Researcher: I have two sequences to start from, the target and a binder. Which is which?
Target, the N-terminal domain of a TAR DNA-binding protein 43 homologue from Rhabditidae: MVQGIRIKMMEKDIELDSPDNMLAKNSVKSALLLPDDAVVSLSYKVDDRQKFCRMNETGTTFFLPDGWRDLQFFVDSVRAPS
Starting binder, a 79-residue minibinder: MSEERRRLLERLAEYLIKRAERFRENGIDDAEVIIIFLIEFFERMSVDSQRRVLRIFESGDDEEQAQFFINIARQYMGQ

Modeller: The structures here are models, and every effect on binding is an estimate from them that no experiment has tested.

Researcher: Where on the target does the binder sit?

Modeller: Over a mostly β-strand surface. V39, V40, S41, Q50, F52, D76, S77 and V78 lie in strands, flanked by loops at D37–A38, C53–G59 and R79–S82, with K25 on a nearby helix. The middle is largely hydrophobic, while the edges offer charges and exposed backbone. In the starting model, binder F41 touches V39 and V78, F68 touches F52, and helix 4 supplies most of the polar contacts.

Researcher: Take G60V and Q67I together. Residue 60 is in the loop before helix 4, and 67 is on that helix. Is binding impaired by this pair?

Modeller: Not at all; it's predicted to improve, so both edits carry forward. G60 had no steady contact, whereas V60 reaches Q50 and F52. Q67 hydrogen-bonded to R54 and lay against it; I67 gives up that bond, stays against R54 and adds F52. The likely reason is more hydrophobic surface around F52, though the pair doesn't show which edit matters more.

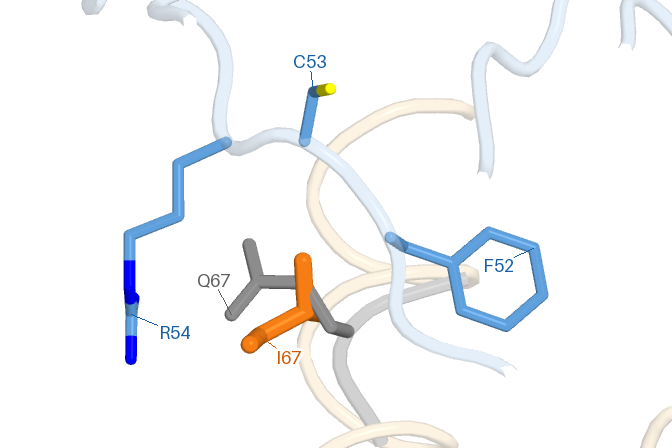
Q67I, with the old side chain in gray, the new one in orange and target residues F52, C53 and R54 in blue. Only one of the repeated predictions is pictured each time, with dashes for its possible hydrogen bonds; a bond that most other predictions lack is treated as absent in the text.

Researcher: Next is F37A, on helix 2. Does binding survive it intact?

Modeller: Yes, and the prediction is that it improves, so A37 joins the best design so far. Neither F37 nor A37 makes a steady contact with the target. The contacts therefore don't explain the gain; any benefit would have to be indirect.

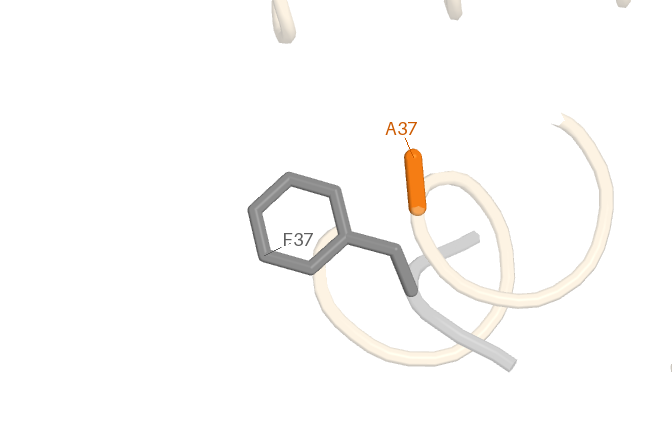
F37A, at a position with no target residue close enough to be drawn.

Researcher: Now F41R on helix 2 with E64D on helix 4. How would you characterise their impact on the bound state?

Modeller: The bound state is strongly destabilised in the predictions, so neither edit is kept. In the best design so far, F41 spans V39, V78, R79 and A80; R41 has no steady contact at all. D64 keeps E64's salt bridge with K51 and its hydrogen bond to the backbone of F52, but no longer touches the F52 side chain. A charged arginine is probably a poor substitute for an aromatic ring on this hydrophobic patch, but the two edits aren't separated.

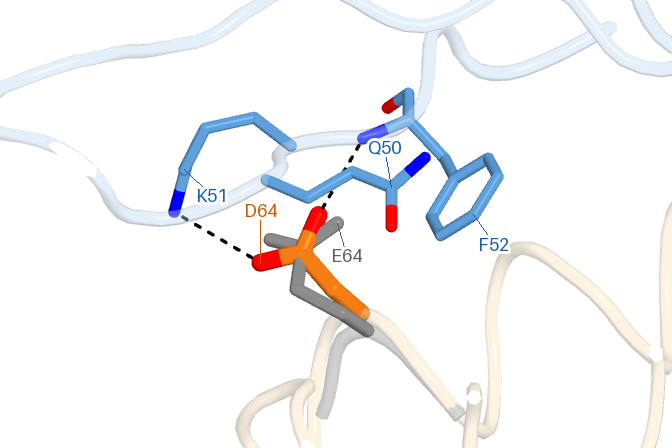
E64D, beside target residues Q50, K51 and F52.

Researcher: Consider V60M in the loop and I72V on helix 4. Does this variant retain less affinity for the target than the best design so far?

Modeller: Yes, it's predicted to retain less, and V60 and I72 stay. M60 still meets F52 but loses Q50, while V72 keeps I72's contact with V39. Elsewhere, I56 and E64 come away from F52, and F68 comes away from S41. New polar contacts appear too, including salt bridge R52–D76 and a hydrogen bond from Q75 to K25. Thinner packing around F52 may outweigh them, but the share owed to each edit is unknown.

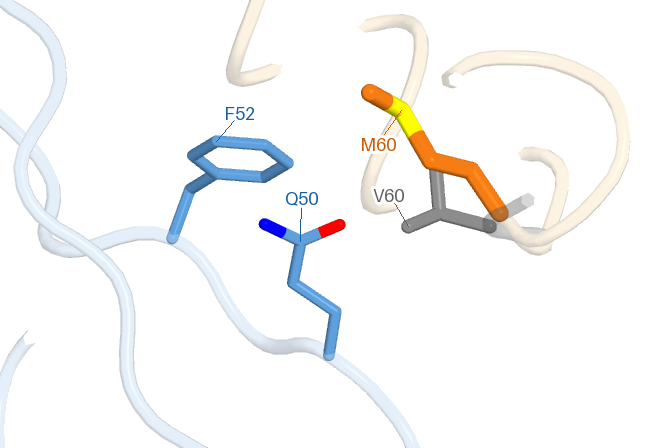
V60M, beside target residues Q50 and F52.

Researcher: Back to position 41, with F41I and E64V together. What do they do to the strength of the complex?

Modeller: They weaken it greatly, by prediction, and the best design so far stands. I41 loses all four of F41's contacts and touches only P81. V64 keeps F52 but loses K51, both salt bridge and packing, along with the hydrogen bond to F52's backbone. V60 also lets go of Q50 and F52. Isoleucine is hydrophobic but smaller than phenylalanine and not aromatic, so it may not cover the same patch. The pair leaves E64V's own share open.

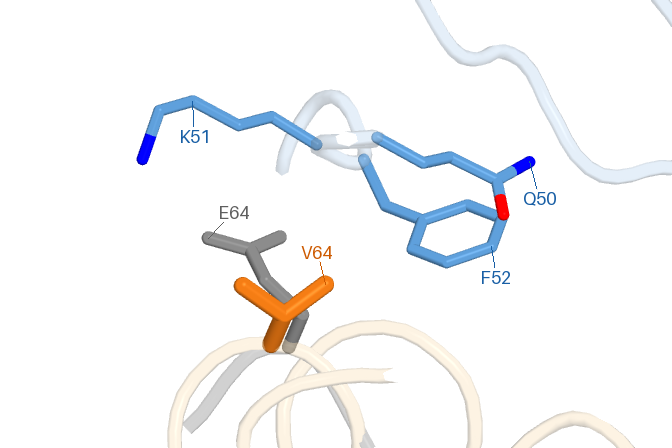
E64V, in the design that also carries F41I, beside target residues Q50, K51 and F52.

Researcher: Then isolate it. I'm deciding whether to order the E64V variant of this binder, with F41 intact. Does it bind the target better or worse than the best design so far?

Modeller: Worse; binding is predicted to drop, so E64 stays. V64 still touches K51 and F52, but the salt bridge and the backbone hydrogen bond are gone. Valine is also branched next to the backbone, which generally suits a helix less well than glutamate does, and that may contribute. This design shows that E64V is unfavourable by itself in this background.

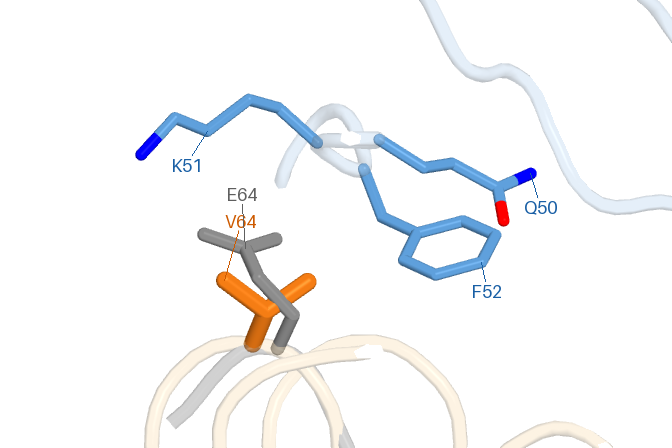
E64V as the only edit, beside target residues Q50, K51 and F52.

Researcher: R74Y is near the end of helix 4. Is binding impaired by it?

Modeller: No, it's predicted to be preserved, at about the same level, so R74 stays by default. R74 hydrogen-bonds to the backbone of M55 and lies against E57. Y74 swaps that bond for one to R54, keeps E57 and adds N56. N26 also gains a hydrogen bond to R54 through its own backbone. The new contacts plausibly offset the lost one.

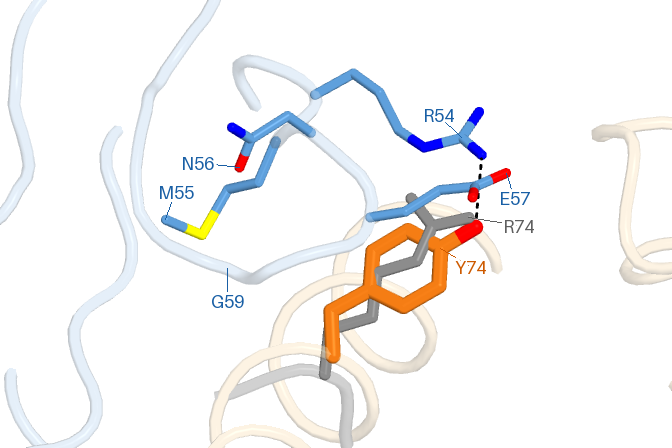
R74Y, beside target residues R54, M55, N56, E57 and G59.

Researcher: What about two tryptophans, V60W in the loop before helix 4 and Q79W at the very end of the chain? Does binding survive them intact?

Modeller: No, it weakens greatly in the predictions, and both are dropped. Yet W60 keeps V60's contacts with Q50 and F52. W79 loses Q79's hydrogen bond to the backbone of D37 but touches D37, A38, V39 and A80, where Q79 touched only D37. The contact list doesn't explain the fall. Two such bulky side chains may be hard to accommodate, but the model can't say which one does the harm.

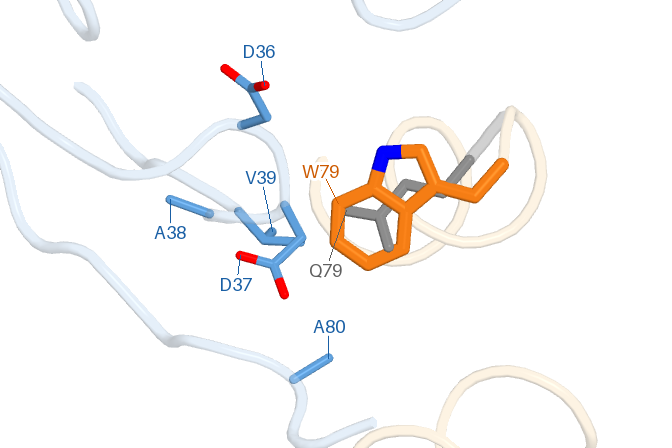
Q79W, beside target residues D36, D37, A38, V39 and A80.

Researcher: Try E64A with F68Y, both on helix 4. How would you characterise their impact on the bound state?

Modeller: The bound state is predicted to be stabilised, so A64 and Y68 enter the best design so far. A64 keeps F52 but loses everything E64 had with K51, and the hydrogen bond to F52's backbone. Y68 retains F68's contacts with S41 and F52. Around them, R44 gains a hydrogen bond to the backbone of A80, R52 a salt bridge with D76, and Q75 a hydrogen bond to K25. V64 gave up the same polar contacts in a weaker design, so their loss alone doesn't decide the outcome at 64. Alanine is small and suits helices well, which may help, but the pair doesn't separate its effect from tyrosine's.

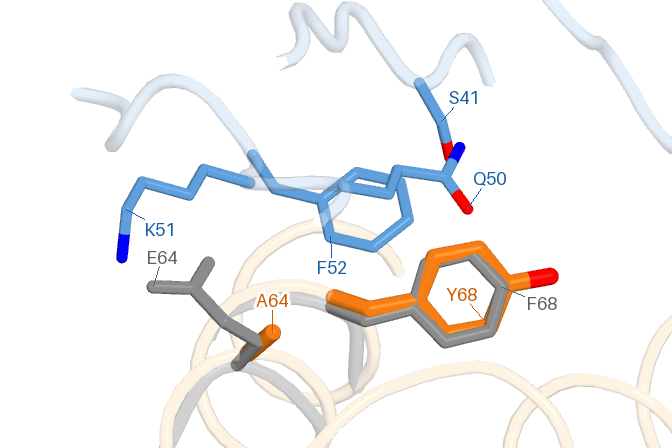
E64A and F68Y, beside target residues S41, Q50, K51 and F52.

Researcher: Now I36K on helix 2 and D48E on helix 3. Does this variant retain less affinity for the target than the best design so far?

Modeller: No, it's predicted to retain about the same, and I36 and D48 remain. None of the four side chains, old or new, has a steady contact with the target. D48E also preserves the negative charge. With both positions away from the interface, a small effect is unsurprising.

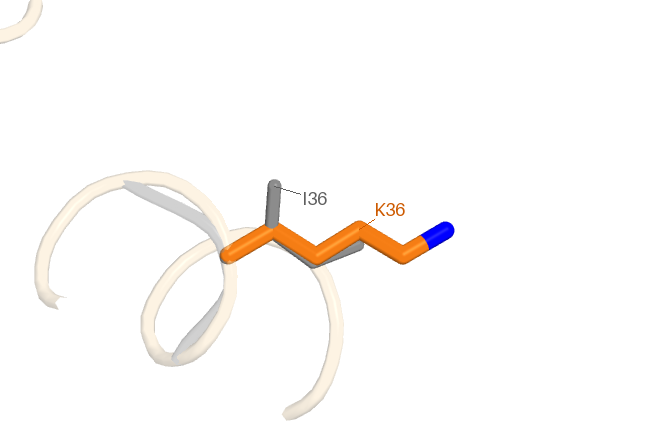
I36K, at a position with no target residue close enough to be drawn.

Researcher: M45E is in the loop after helix 2, and I67V is on helix 4. What do they do to the strength of the complex?

Modeller: They weaken it, according to the predictions, so M45 and I67 stay. M45 rests against V78; E45 makes only glancing contact with R79 and A80. V67 keeps both of I67's partners, F52 and R54. Nearby, R44 loses A80, and I56 loses F52. Replacing a hydrophobic side chain beside V78 with a charged one is a plausible cause, but I67V isn't cleared by this pair.

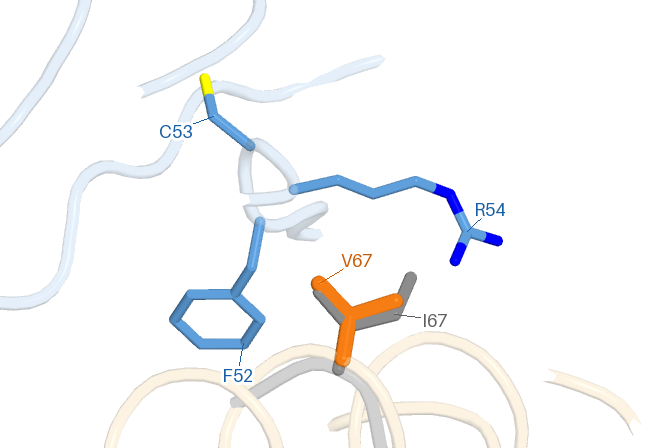
I67V, in the design that also carries M45E, beside target residues F52, C53 and R54.

Researcher: I'm deciding whether to order the variant with F41R and I67V. Does it bind the target better or worse than the best design so far?

Modeller: Worse; binding is predicted to drop sharply, and neither edit is kept. R41 trades V39, V78, R79 and A80 for P81 alone. V67 again holds F52 and R54. R44 loses its contacts with A80, and V60 loses F52. As before, arginine seems unable to replace the broad hydrophobic contact of F41, though I67V may add to the loss.

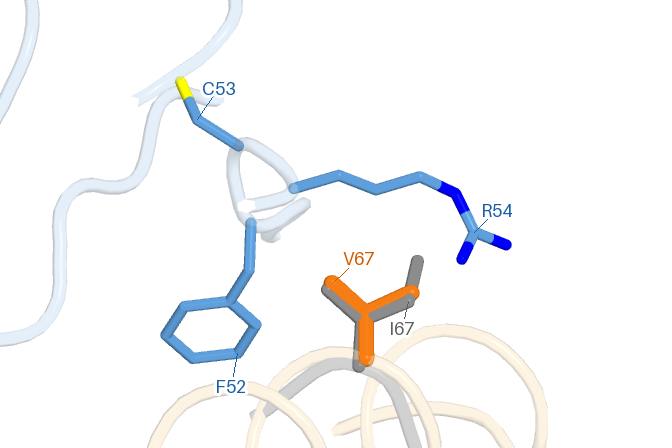
I67V, in the design that also carries F41R, beside target residues F52, C53 and R54.

Researcher: Suppose position 41 takes the opposite charge: F41E, with Y68M on helix 4. Is binding impaired?

Modeller: Yes, severely impaired in the predictions, so F41 and Y68 stay. E41 touches only R79, an oppositely charged neighbour, and loses V39, V78 and A80. M68 keeps F52 but not S41. R44 also loses A80. One favourable charge pairing probably can't repay the lost hydrophobic contact, but Y68M may share the blame.

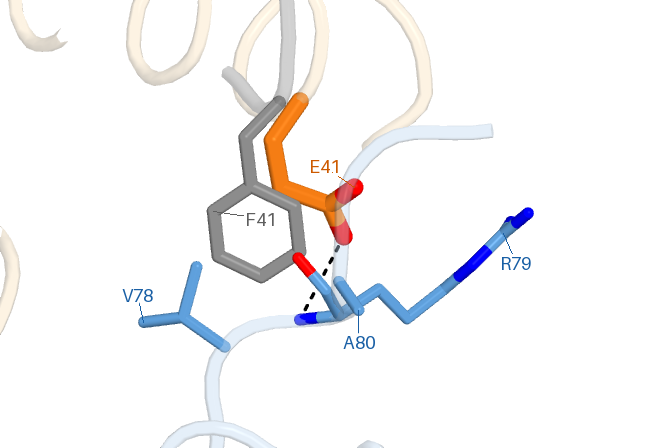
F41E, with the old binder laid onto the new pose, beside target residues V78, R79 and A80.

Researcher: G78H is at the tail of helix 4. Does binding survive it intact?

Modeller: Yes, intact: the prediction is about the same, and G78 is retained. G78 has no steady contact, while H78 reaches T58. A single added contact at the edge seems to contribute little.

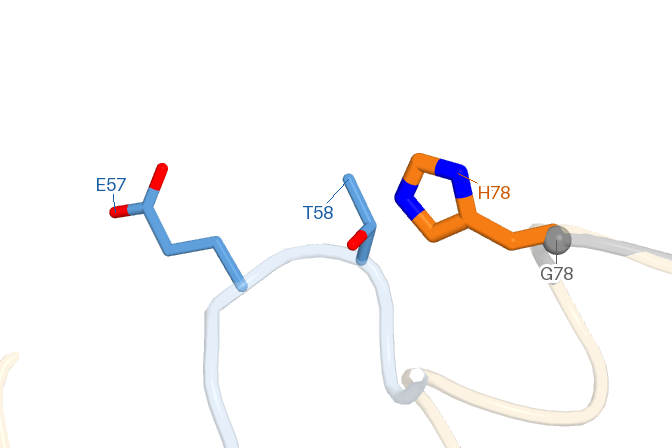
G78H, beside target residues E57 and T58.

Researcher: Y68Q tests position 68 alone. How would you characterise its impact on the bound state?

Modeller: The bound state is predicted to be strongly destabilised, so Y68 stays. Q68 still touches F52 but loses S41. R44 loses its hydrogen bond to the backbone of A80, and R52 loses both its salt bridge with D76 and its hydrogen bond to the backbone of S77. Glutamine is polar and has no ring, so it probably makes a weaker partner for F52.

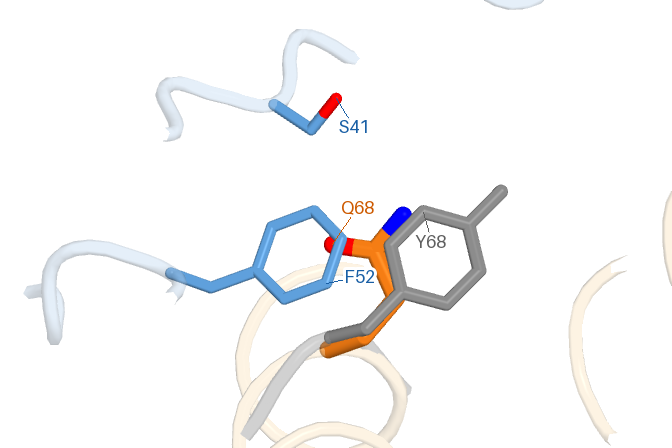
Y68Q, beside target residues S41 and F52.

Researcher: And I67Y alone, on helix 4: does it retain less affinity for the target than the best design so far?

Modeller: Yes, far less by prediction, so I67 is kept. Y67 gains a hydrogen bond to R54 and still lies against it, but loses F52. The salt bridge between E63 and R54 disappears as well. The larger, more polar tyrosine seems to favour R54 at the expense of the hydrophobic contact.

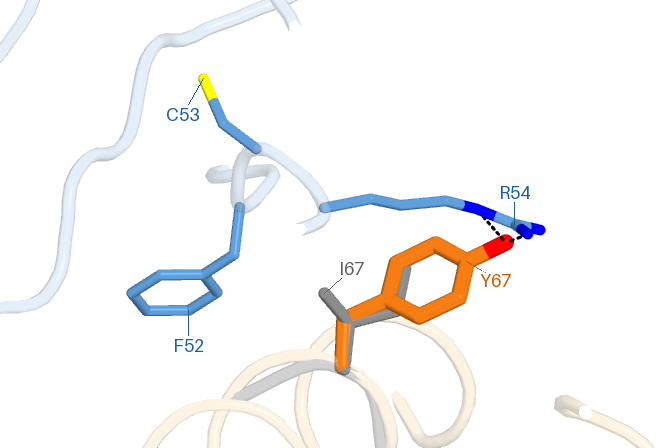
I67Y, beside target residues F52, C53 and R54.

Researcher: Which design is the overall best?

Modeller: The one carrying G60V, Q67I, F37A, E64A and F68Y, predicted to bind far better than the start.
Final binder: MSEERRRLLERLAEYLIKRAERFRENGIDDAEVIIIALIEFFERMSVDSQRRVLRIFESVDDEAQAIYFINIARQYMGQ

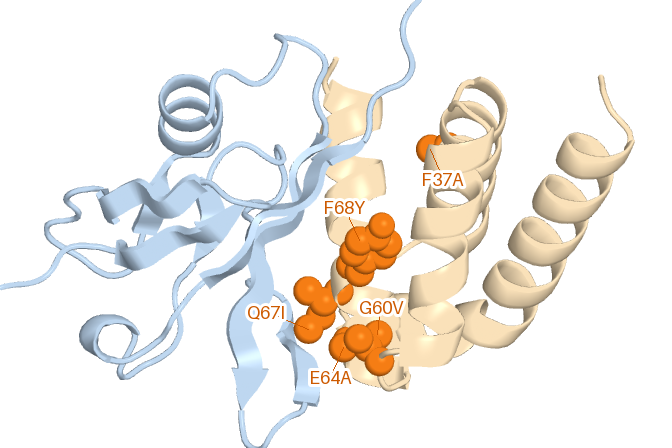
The whole final complex, with the target in pale blue, the binder in pale orange and the side chains that differ from the start as orange spheres.

Researcher: So what does this target want from a binder?

Modeller: The predictions favor hydrophobic cover over the strands, framed by polar contacts. Position 41 wants phenylalanine against V39, V78, R79 and A80: arginine, isoleucine and glutamate all came with large predicted losses, though always beside another edit. Around F52, position 67 favors isoleucine. Tyrosine alone was much worse, and valine appeared only in weaker pairs. Position 68 favors an aromatic ring; glutamine alone was much worse, and methionine was tried only alongside F41E. Valine suits 60, with methionine and tryptophan seen only in weaker pairs. At 64, alanine came with a gain and valine alone with a loss.

At the rim, E63 pairs with R54, N71 and R74 reach the backbone near M55, Q75 reaches K25 and the backbone of V40, and Q79 reaches the backbone of D37. These are sensible contacts to keep, but only 74 and 79 were varied, and R74Y was neutral.

Avoid putting charge at 41 or trading F52 contact for a polar bond at 67. Don't judge by contact totals either: the tryptophan pair touched more of the target and was predicted far weaker, and the R52–D76 salt bridge appeared in stronger and weaker designs alike. Positions without contacts still deserve a look, since F37A helped for reasons the contacts don't reveal.